# Nanobody substitutions against Hfq

The target is the bacterial RNA-binding protein Hfq: MQDPFLNTLRREKVPVTVFLVNGIKLQGVITSFDNYCLLLKNSVTQLVFKHAISTVMPSRNIHTGDEHHRDERPAPRSESSAPKDKE

Starting nanobody, numbered sequentially along the chain rather than by an antibody scheme: QVQLVESGGGLVQAGGSLRLSCAASGRTISSFDIGWFRQAPGKERESVAAIEAIGGTTHYADSVKGRFTISRDNSKNTVYLQMNSLKPEDTAVYYCAAVDPYYTYGSILLNYWGQGTQVTVSS

Predicted starting complex, target first:
Amino acid sequence: MQDPFLNTLRREKVPVTVFLVNGIKLQGVITSFDNYCLLLKNSVTQLVFKHAISTVMPSRNIHTGDEHHRDERPAPRSESSAPKDKE
Amino acid sequence: QVQLVESGGGLVQAGGSLRLSCAASGRTISSFDIGWFRQAPGKERESVAAIEAIGGTTHYADSVKGRFTISRDNSKNTVYLQMNSLKPEDTAVYYCAAVDPYYTYGSILLNYWGQGTQVTVSS
């Protein structure tokens, strides 16, 4: 069973913030995901393993009637700096 | 600094086998999560297989389960993808990627990608 939350984010190209358990925040669009990882694209493609993810937060509301499946691994996060745009 | 170099790609008949290697230099990768990814023309890059550093847990895409095996040889600083029962649909450029969860640069989680190796499966 695929995760309908992540699938909606990928299909609609919703910008997301991915909070990692080590306190890092990543921003981009999910271009691919699996049961164990996702690829997040902005100016580069970043590999993120799901066991390192605390939360995936969409930049806008999404609701399609899909059911929630799995929560991301919740964890506190700390922010030492804001994400940067780079080109 | 970590460099990843894939090798072992090539042309093979359907039903055949190939073993891809992802050799790392610069640092040992025993503490890294490692994945194999592929990208066919006109498609997004997709995950194929992964091996976690802690516990050595392996993961596979449904399309390759039972046919592909990921393994790690820390003594050679290398990760392998054994590909059996190859199909034309497996034709793609295959990339390895590594994430060291303890190594960051500023607030950015560093991950490393190889340059890719072409696998072509003819019918």

All structures and outcomes here come from computation, and none reflects a measured affinity.

## N111S

Asn111, in the binder's CDR3, packs against Gln46 and Leu47 on a target strand. Replacing it with serine is predicted to be harmless, with no clear gain. Ser111 loses the Gln46 contact but stays against Leu47 and hydrogen-bonds to its backbone, which may compensate. The starting nanobody remains the parent sequence, the best design so far, on which the next substitutions are made.

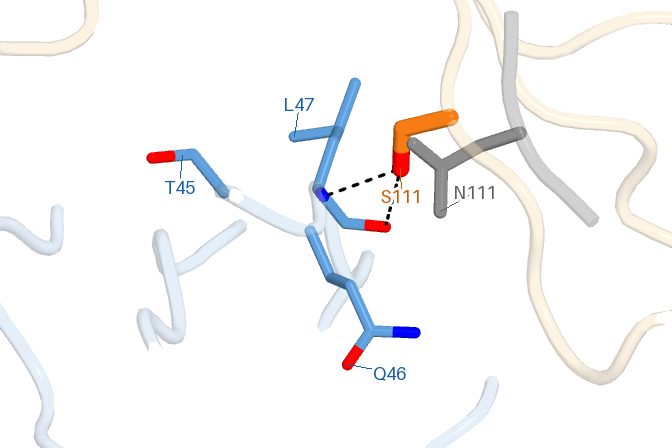
N111S beside target Thr45, Gln46 and Leu47, with the old side chain in gray, the new one in orange and the target in blue. Dashes in these pictures mark polar contacts in a single prediction; the text goes by what most predictions agree on, which may be fewer bonds.

## D33S, G35R and S107V

In CDR1, Asp33 rests on target Phe49 and hydrogen-bonds to His51, while Gly35 only brushes Phe49. Ser107 in CDR3 grazes target Ile24. This combination is predicted to be very harmful, and it is dropped. No reliable binding pose emerges. Serine may be too short to reach His51, or arginine too large for the glycine's place, but the effects cannot be separated.

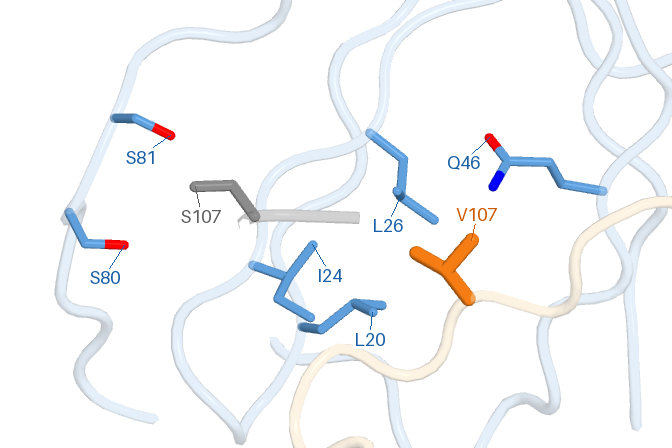
S107V laid onto the earlier design's pose, with target residues including Leu20, Ile24, Leu26 and Gln46.

## Y103F, G106A and N111S

Neither Tyr103 nor Gly106 in CDR3 touches the target consistently, while Asn111 lies against target Gln46 and Leu47. Together the substitutions are predicted to be helpful, and this design becomes the parent sequence.

Phe103 and Ala106 also make no lasting contact, and Ser111 only skims target Thr45, Gln46 and Leu47. Elsewhere, binder Tyr102 gains packing against target Val21. A change in loop shape is plausible, since alanine restricts the backbone more than glycine, but the contacts do not identify a cause.

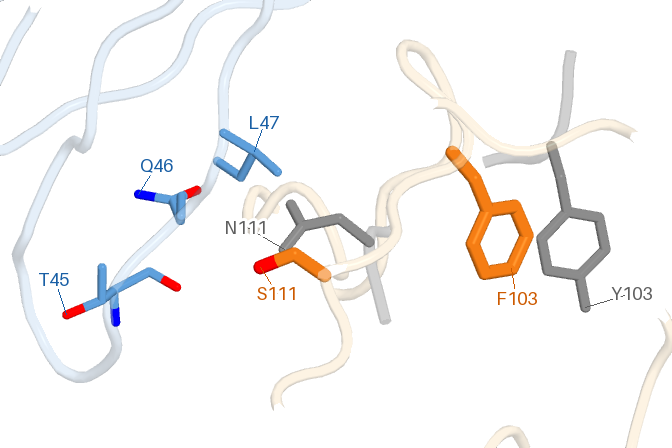
N111S and Y103F, shown with target Thr45, Gln46 and Leu47.

## A50F, T104M and S111W

Ala50 in CDR2 sits against the target's aromatic Tyr36 and Phe49. In CDR3, Thr104 contacts target Ile24, and Ser111 lightly meets the strand from Thr45 to Leu47. Enlarging all three is predicted to be severely harmful, so the parent sequence stays. The model cannot place this binder with confidence. Crowding is a likely reason, though no single substitution can be blamed.

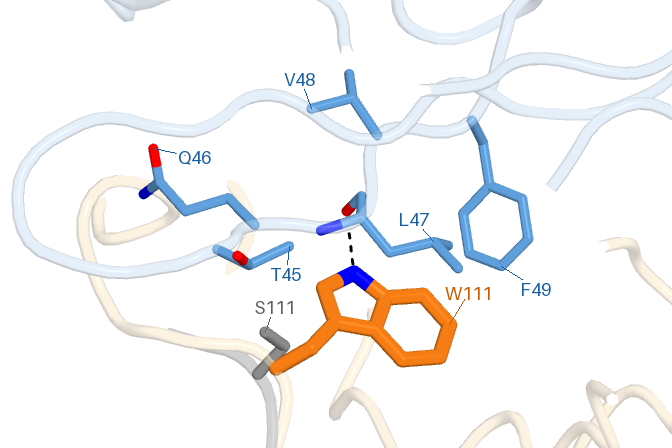
S111W beside the target stretch from Thr45 to Phe49.

## D33S, A50P and P101I

These binder positions surround one target patch: Asp33 contacts Phe49 and His51, Ala50 contacts Tyr36 and Phe49, and Pro101 in CDR3 leans on His51. The set is predicted to be very harmful and is not kept. No dependable pose is found. Besides removing the Asp33 carboxylate, it adds a proline to CDR2 and takes one from CDR3, either of which could reshape the backbone.

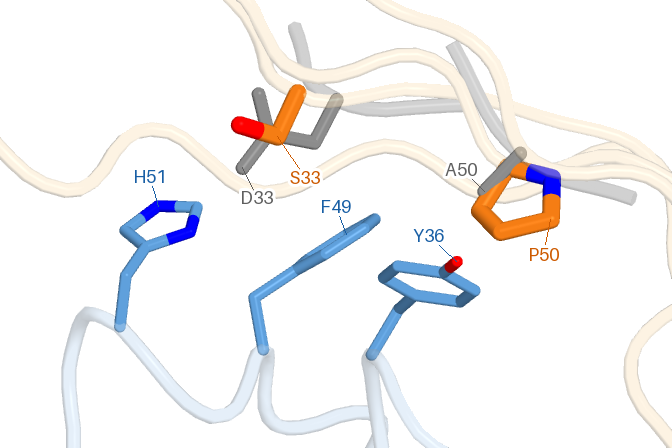
A50P and D33S near target Tyr36, Phe49 and His51.

## D33V

Here binder Asp33 changes alone, from a parent in which it packs on target Phe49 and hydrogen-bonds to His51. Valine is predicted to be strongly harmful, and Asp33 stays. The complex has no convincing pose. Valine is close to aspartate in size but its side chain cannot hydrogen-bond, suggesting that the polar link to His51 matters.

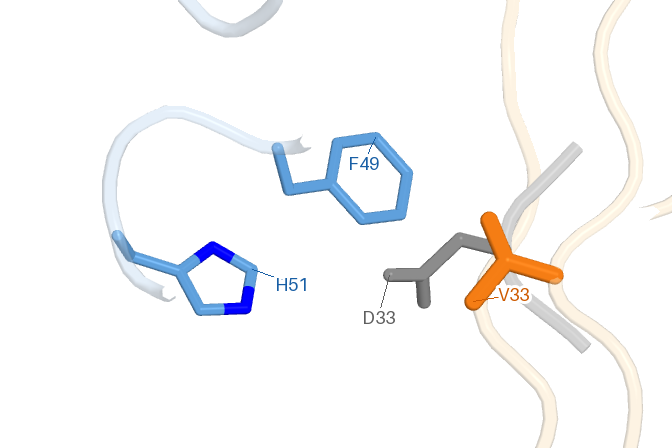
D33V next to target Phe49 and His51.

## D33F

Phenylalanine replaces the same binder aspartate, beside target Phe49 and His51. This too is predicted to be very harmful, and it is discarded. The binder's placement becomes uncertain. A ring could in principle stack with either neighbor, but that apparently does not make up for losing the small hydrogen-bonding carboxylate.

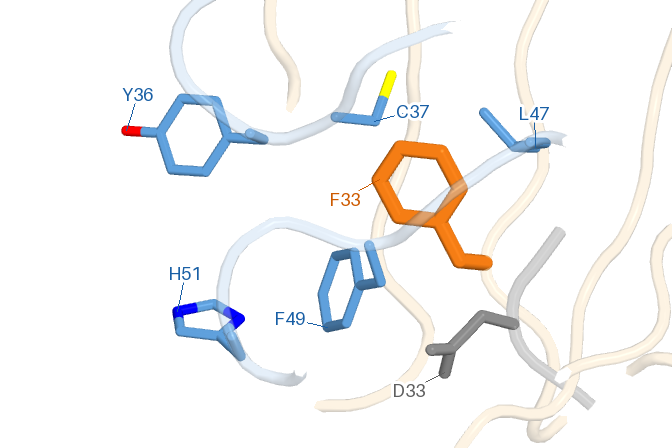
D33F with target Tyr36, Cys37, Leu47, Phe49 and His51.

## A97D, I108F and L109V

At the base of CDR3, Ala97 just reaches target Leu47. In this parent, Ile108 packs against target Val44 and Gln46, while Leu109 meets Leu26 and Val48 and uses its backbone to hydrogen-bond to Gln46. The predicted effect is severely harmful, leaving the parent sequence unchanged.

There is no trustworthy pose to inspect. A charge beside target Leu47 could be costly, as could altered hydrophobic packing at 108 and 109.

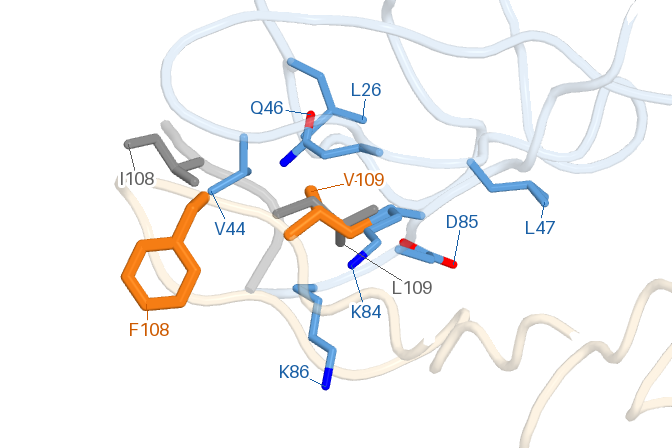
L109V and I108F with target residues including Leu26, Val44, Gln46 and Leu47.

## S111V

Binder Ser111 has only glancing contact with target Thr45, Gln46 and Leu47. Substituting valine is predicted to be highly harmful, so serine is retained. The model settles on no clear pose, a larger effect than those light contacts would explain. An exposed strand edge offers backbone hydrogen bonds, and it may suit a polar neighbor better than a branched hydrocarbon.

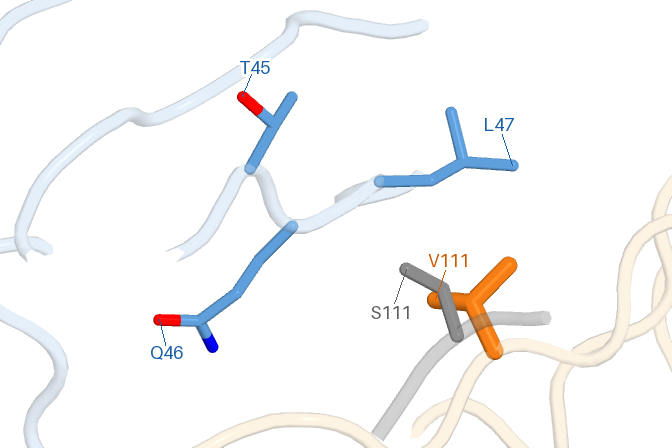
S111V beside target Thr45, Gln46 and Leu47.

## S111F

The same lightly engaged serine, next to target Thr45 through Leu47, now becomes phenylalanine. The prediction is again very harmful, and the design is set aside. It also lacks a reliable pose. With both a small and a large hydrophobic residue faring badly, polarity seems to matter at binder position 111.

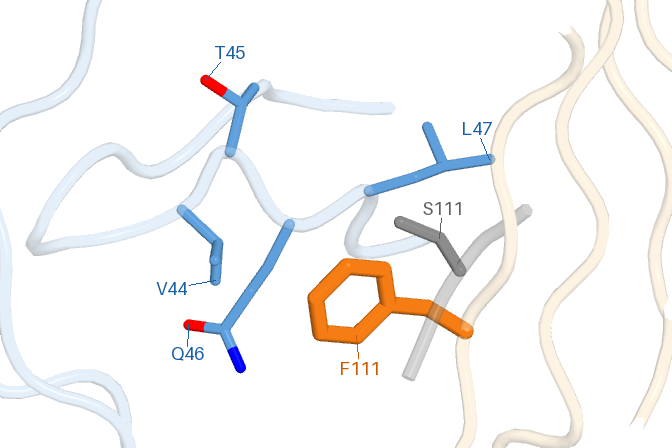
S111F alongside target Val44, Thr45, Gln46 and Leu47.

## Y102G

Tyr102 in CDR3 contacts target Val21, Asn22 and Ala52. Removing its side chain is predicted to be harmless, but without a clear improvement the parent sequence keeps tyrosine. Gly102 has no persistent target contact, while binder Ser111 gains packing on target Leu47. The ring's contacts appear dispensable, or else are offset by that adjustment.

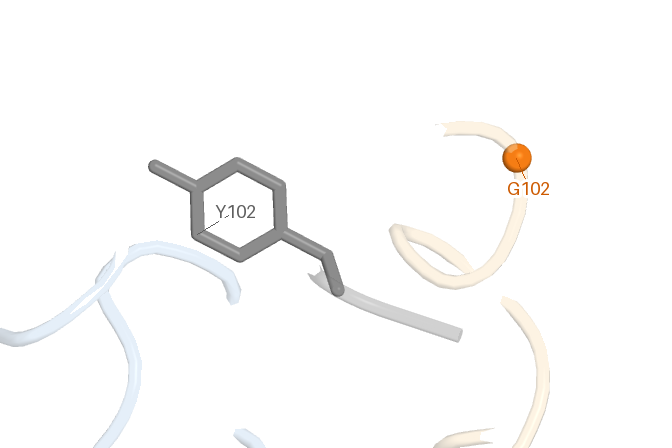
Y102G with the old binder laid onto the new pose, and no target residue close enough to be drawn.

## A50Y, L109M and S111K

Binder Ala50 contacts target Tyr36 and Phe49, Leu109 contacts Leu26, Val48 and Gln46, and Ser111 brushes Thr45 through Leu47. Changing them together is predicted to be strongly harmful, and none of the substitutions carries forward. No credible pose results. Tyrosine may overfill the alanine's space, or lysine may be too long and charged for the strand edge, but neither is tested alone.

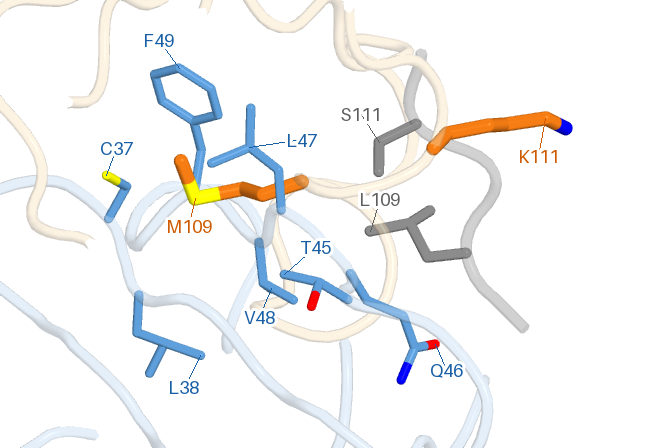
L109M and S111K laid onto the earlier design's pose, with target residues including Thr45 through Phe49.

## D33Y

Tyrosine takes the place of binder Asp33, the partner of target Phe49 and His51. It is predicted to be very harmful, and the aspartate remains. The pose is again unresolved. Tyrosine can hydrogen-bond, but its hydroxyl is uncharged and lies much farther from the backbone, so it probably cannot reproduce the link to His51.

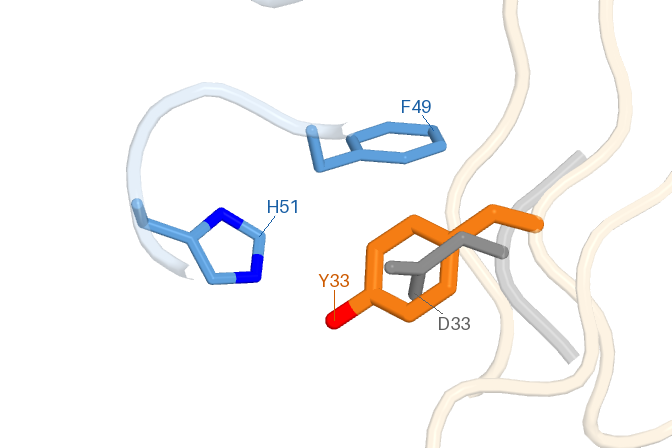
D33Y beside target Phe49 and His51.

## E52M

Glu52 in CDR2 packs against target His51 without a hydrogen bond to it. Methionine here is predicted to be helpful, and the design becomes the new parent sequence.

Met52 packs on target Phe49 instead. A flexible, nonpolar side chain likely suits that ring, and the change also removes a negative charge near binder Asp33. In CDR3, Ser111 gains packing on target Leu47 and Leu109 loses its contact with Leu26.

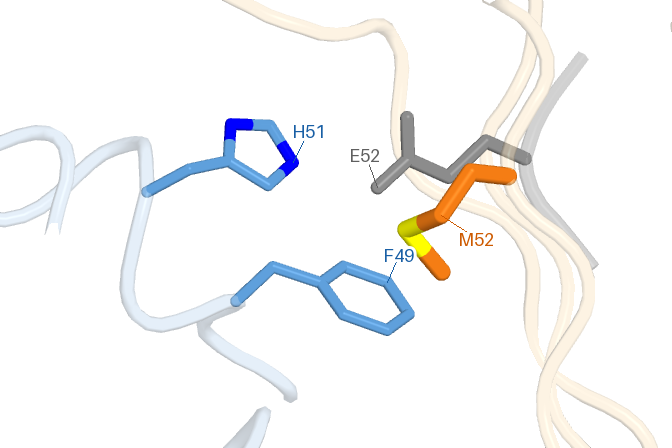
E52M near target Phe49 and His51.

## D33Y, T104D and S111Q

In this parent, binder Asp33 still engages target Phe49 and His51, Thr104 has no regular contact, and Ser111 packs on Leu47 and hydrogen-bonds to its backbone. The combination is predicted to be very harmful and is not adopted.

The binder shifts on the target. Tyr33 packs on Leu47 and Phe49 but loses the His51 bond, Asp104 makes no stable contact, and Gln111 keeps the Leu47 bond while adding Gln46. Binder Ser47, His59 and Ile108 gain contacts with target Ser32, Asp34 and Leu26, respectively. However, Ala50 leaves target Phe49, and Trp113 loses its bond to the Thr45 backbone. D33Y is a likely contributor, given its result alone in the previous parent.

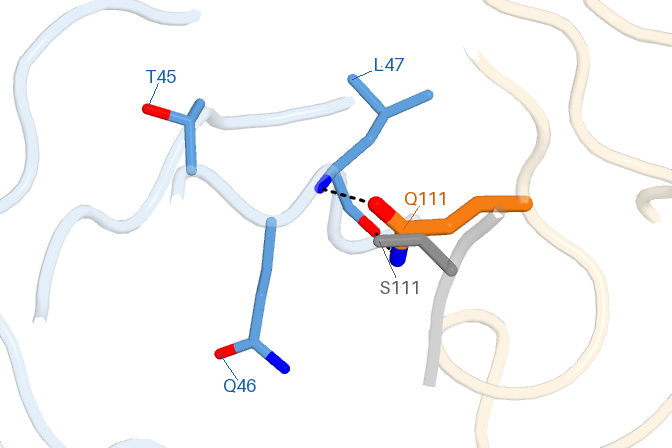
S111Q beside target Thr45, Gln46 and Leu47.

## F103Y, L109Y and S111N

Binder Phe103 grazes target Asn22, Leu109 now has no consistent contact, and Ser111 is hydrogen-bonded to the target's Leu47 backbone. These substitutions, which restore the starting residues at 103 and 111, are predicted to be helpful. All three enter the parent sequence.

Tyr109 packs among target Leu20, Ile24, Leu26, Leu47 and Val48, and hydrogen-bonds to the Leu47 backbone. Tyr103 rests on Asn22 and Ile24, while Asn111 keeps the Leu47 bond and contacts Gln46. Framework Ser47 also gains packing on target Tyr36. Filling the hydrophobic patch is a plausible source of the gain, although the credit belongs to the set.

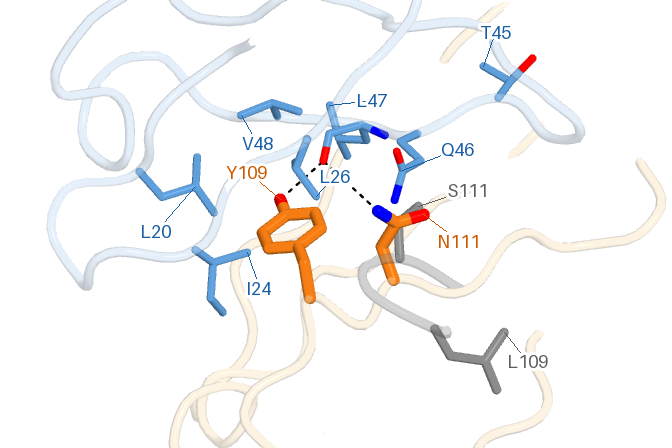
L109Y and S111N with the old binder laid onto the new pose, among target Leu20, Ile24, Leu26 and Thr45 through Val48.

## H59P, Y103M and I108V

His59 in CDR2 lies against target Tyr36. In CDR3, Tyr103 packs on target Asn22 and Ile24, and Ile108 skims Ile24. This design is predicted to be severely harmful, so the parent sequence stands.

Pro59 and Val108 keep similar contacts, but Met103 only brushes Asn22, and binder Ala50 comes away from target Phe49. Lost aromatic packing at 103 and a proline distorting CDR2 could both contribute.

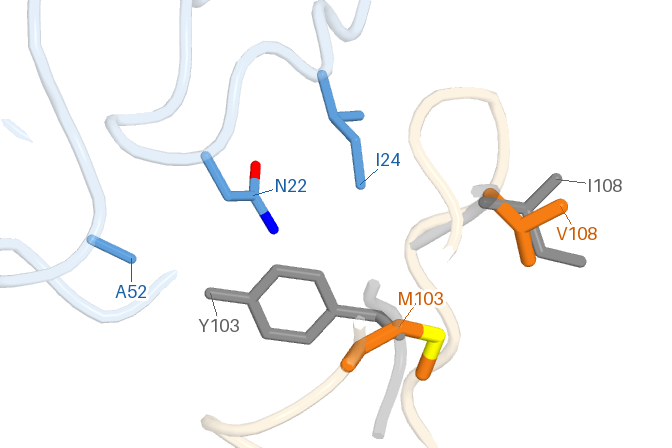
Y103M and I108V with target Asn22, Ile24 and Ala52.

## Y109I

Binder Tyr109 spans the target's hydrophobic patch from Leu20 to Val48 and hydrogen-bonds to the Leu47 backbone. Isoleucine is predicted to be very harmful, and tyrosine is kept. Ile109 retains Leu20 and Leu26 but loses Ile24, Leu47, Val48 and the hydrogen bond. Hydrophobicity alone appears insufficient here, since tyrosine also supplies reach and a polar tip.

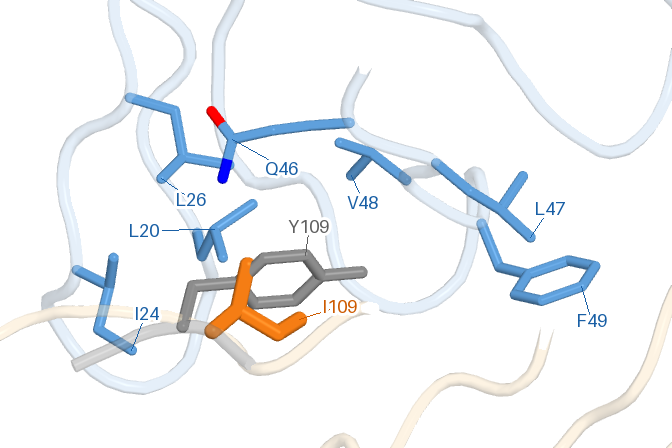
Y109I with target Leu20, Ile24, Leu26 and Gln46 through Phe49.

## What the predictions favor against Hfq

The best design overall comes from F103Y, L109Y and S111N, and differs from the start by E52M, G106A and L109Y. Its predicted interface is much better than the starting one, though it is modelled with only moderate confidence.

Final sequence: QVQLVESGGGLVQAGGSLRLSCAASGRTISSFDIGWFRQAPGKERESVAAIMAIGGTTHYADSVKGRFTISRDNSKNTVYLQMNSLKPEDTAVYYCAAVDPYYTYASIYLNYWGQGTQVTVSS

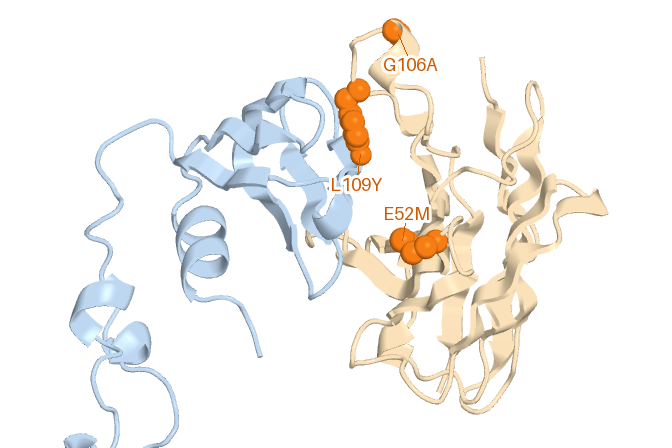
The whole final complex, with the target in pale blue, the binder in pale orange and side chains that differ from the start as orange spheres.

Around target Phe49 and His51, the predictions favor aspartate at binder position 33 for its hydrogen bond, and methionine over glutamate at 52 for packing. On the hydrophobic patch around target Leu20, Ile24, Leu26 and Val48, they favor tyrosine at 109, with Tyr103 covering nearby Asn22 and Ile24. Beside the target's Leu47 backbone, position 111 does best with a small polar residue, asparagine or serine.

The framework also carries part of the modelled interface, though its residues there are never varied. Phe37 packs on target Cys37, Leu39 and Leu47, Arg45 hydrogen-bonds to Ser32, Ser47 to Asp34 and Tyr36, and Trp113 to the Thr45 backbone. In the CDRs, Ala50 and His59 meet target Tyr36, and Val99 meets Leu47 and Phe49.

The predictions argue against valine or aromatic rings at binder position 33, valine or phenylalanine at 111, and isoleucine at 109. Bulky residues or proline at 50, and proline at 59, also look risky, but they appear only alongside other substitutions.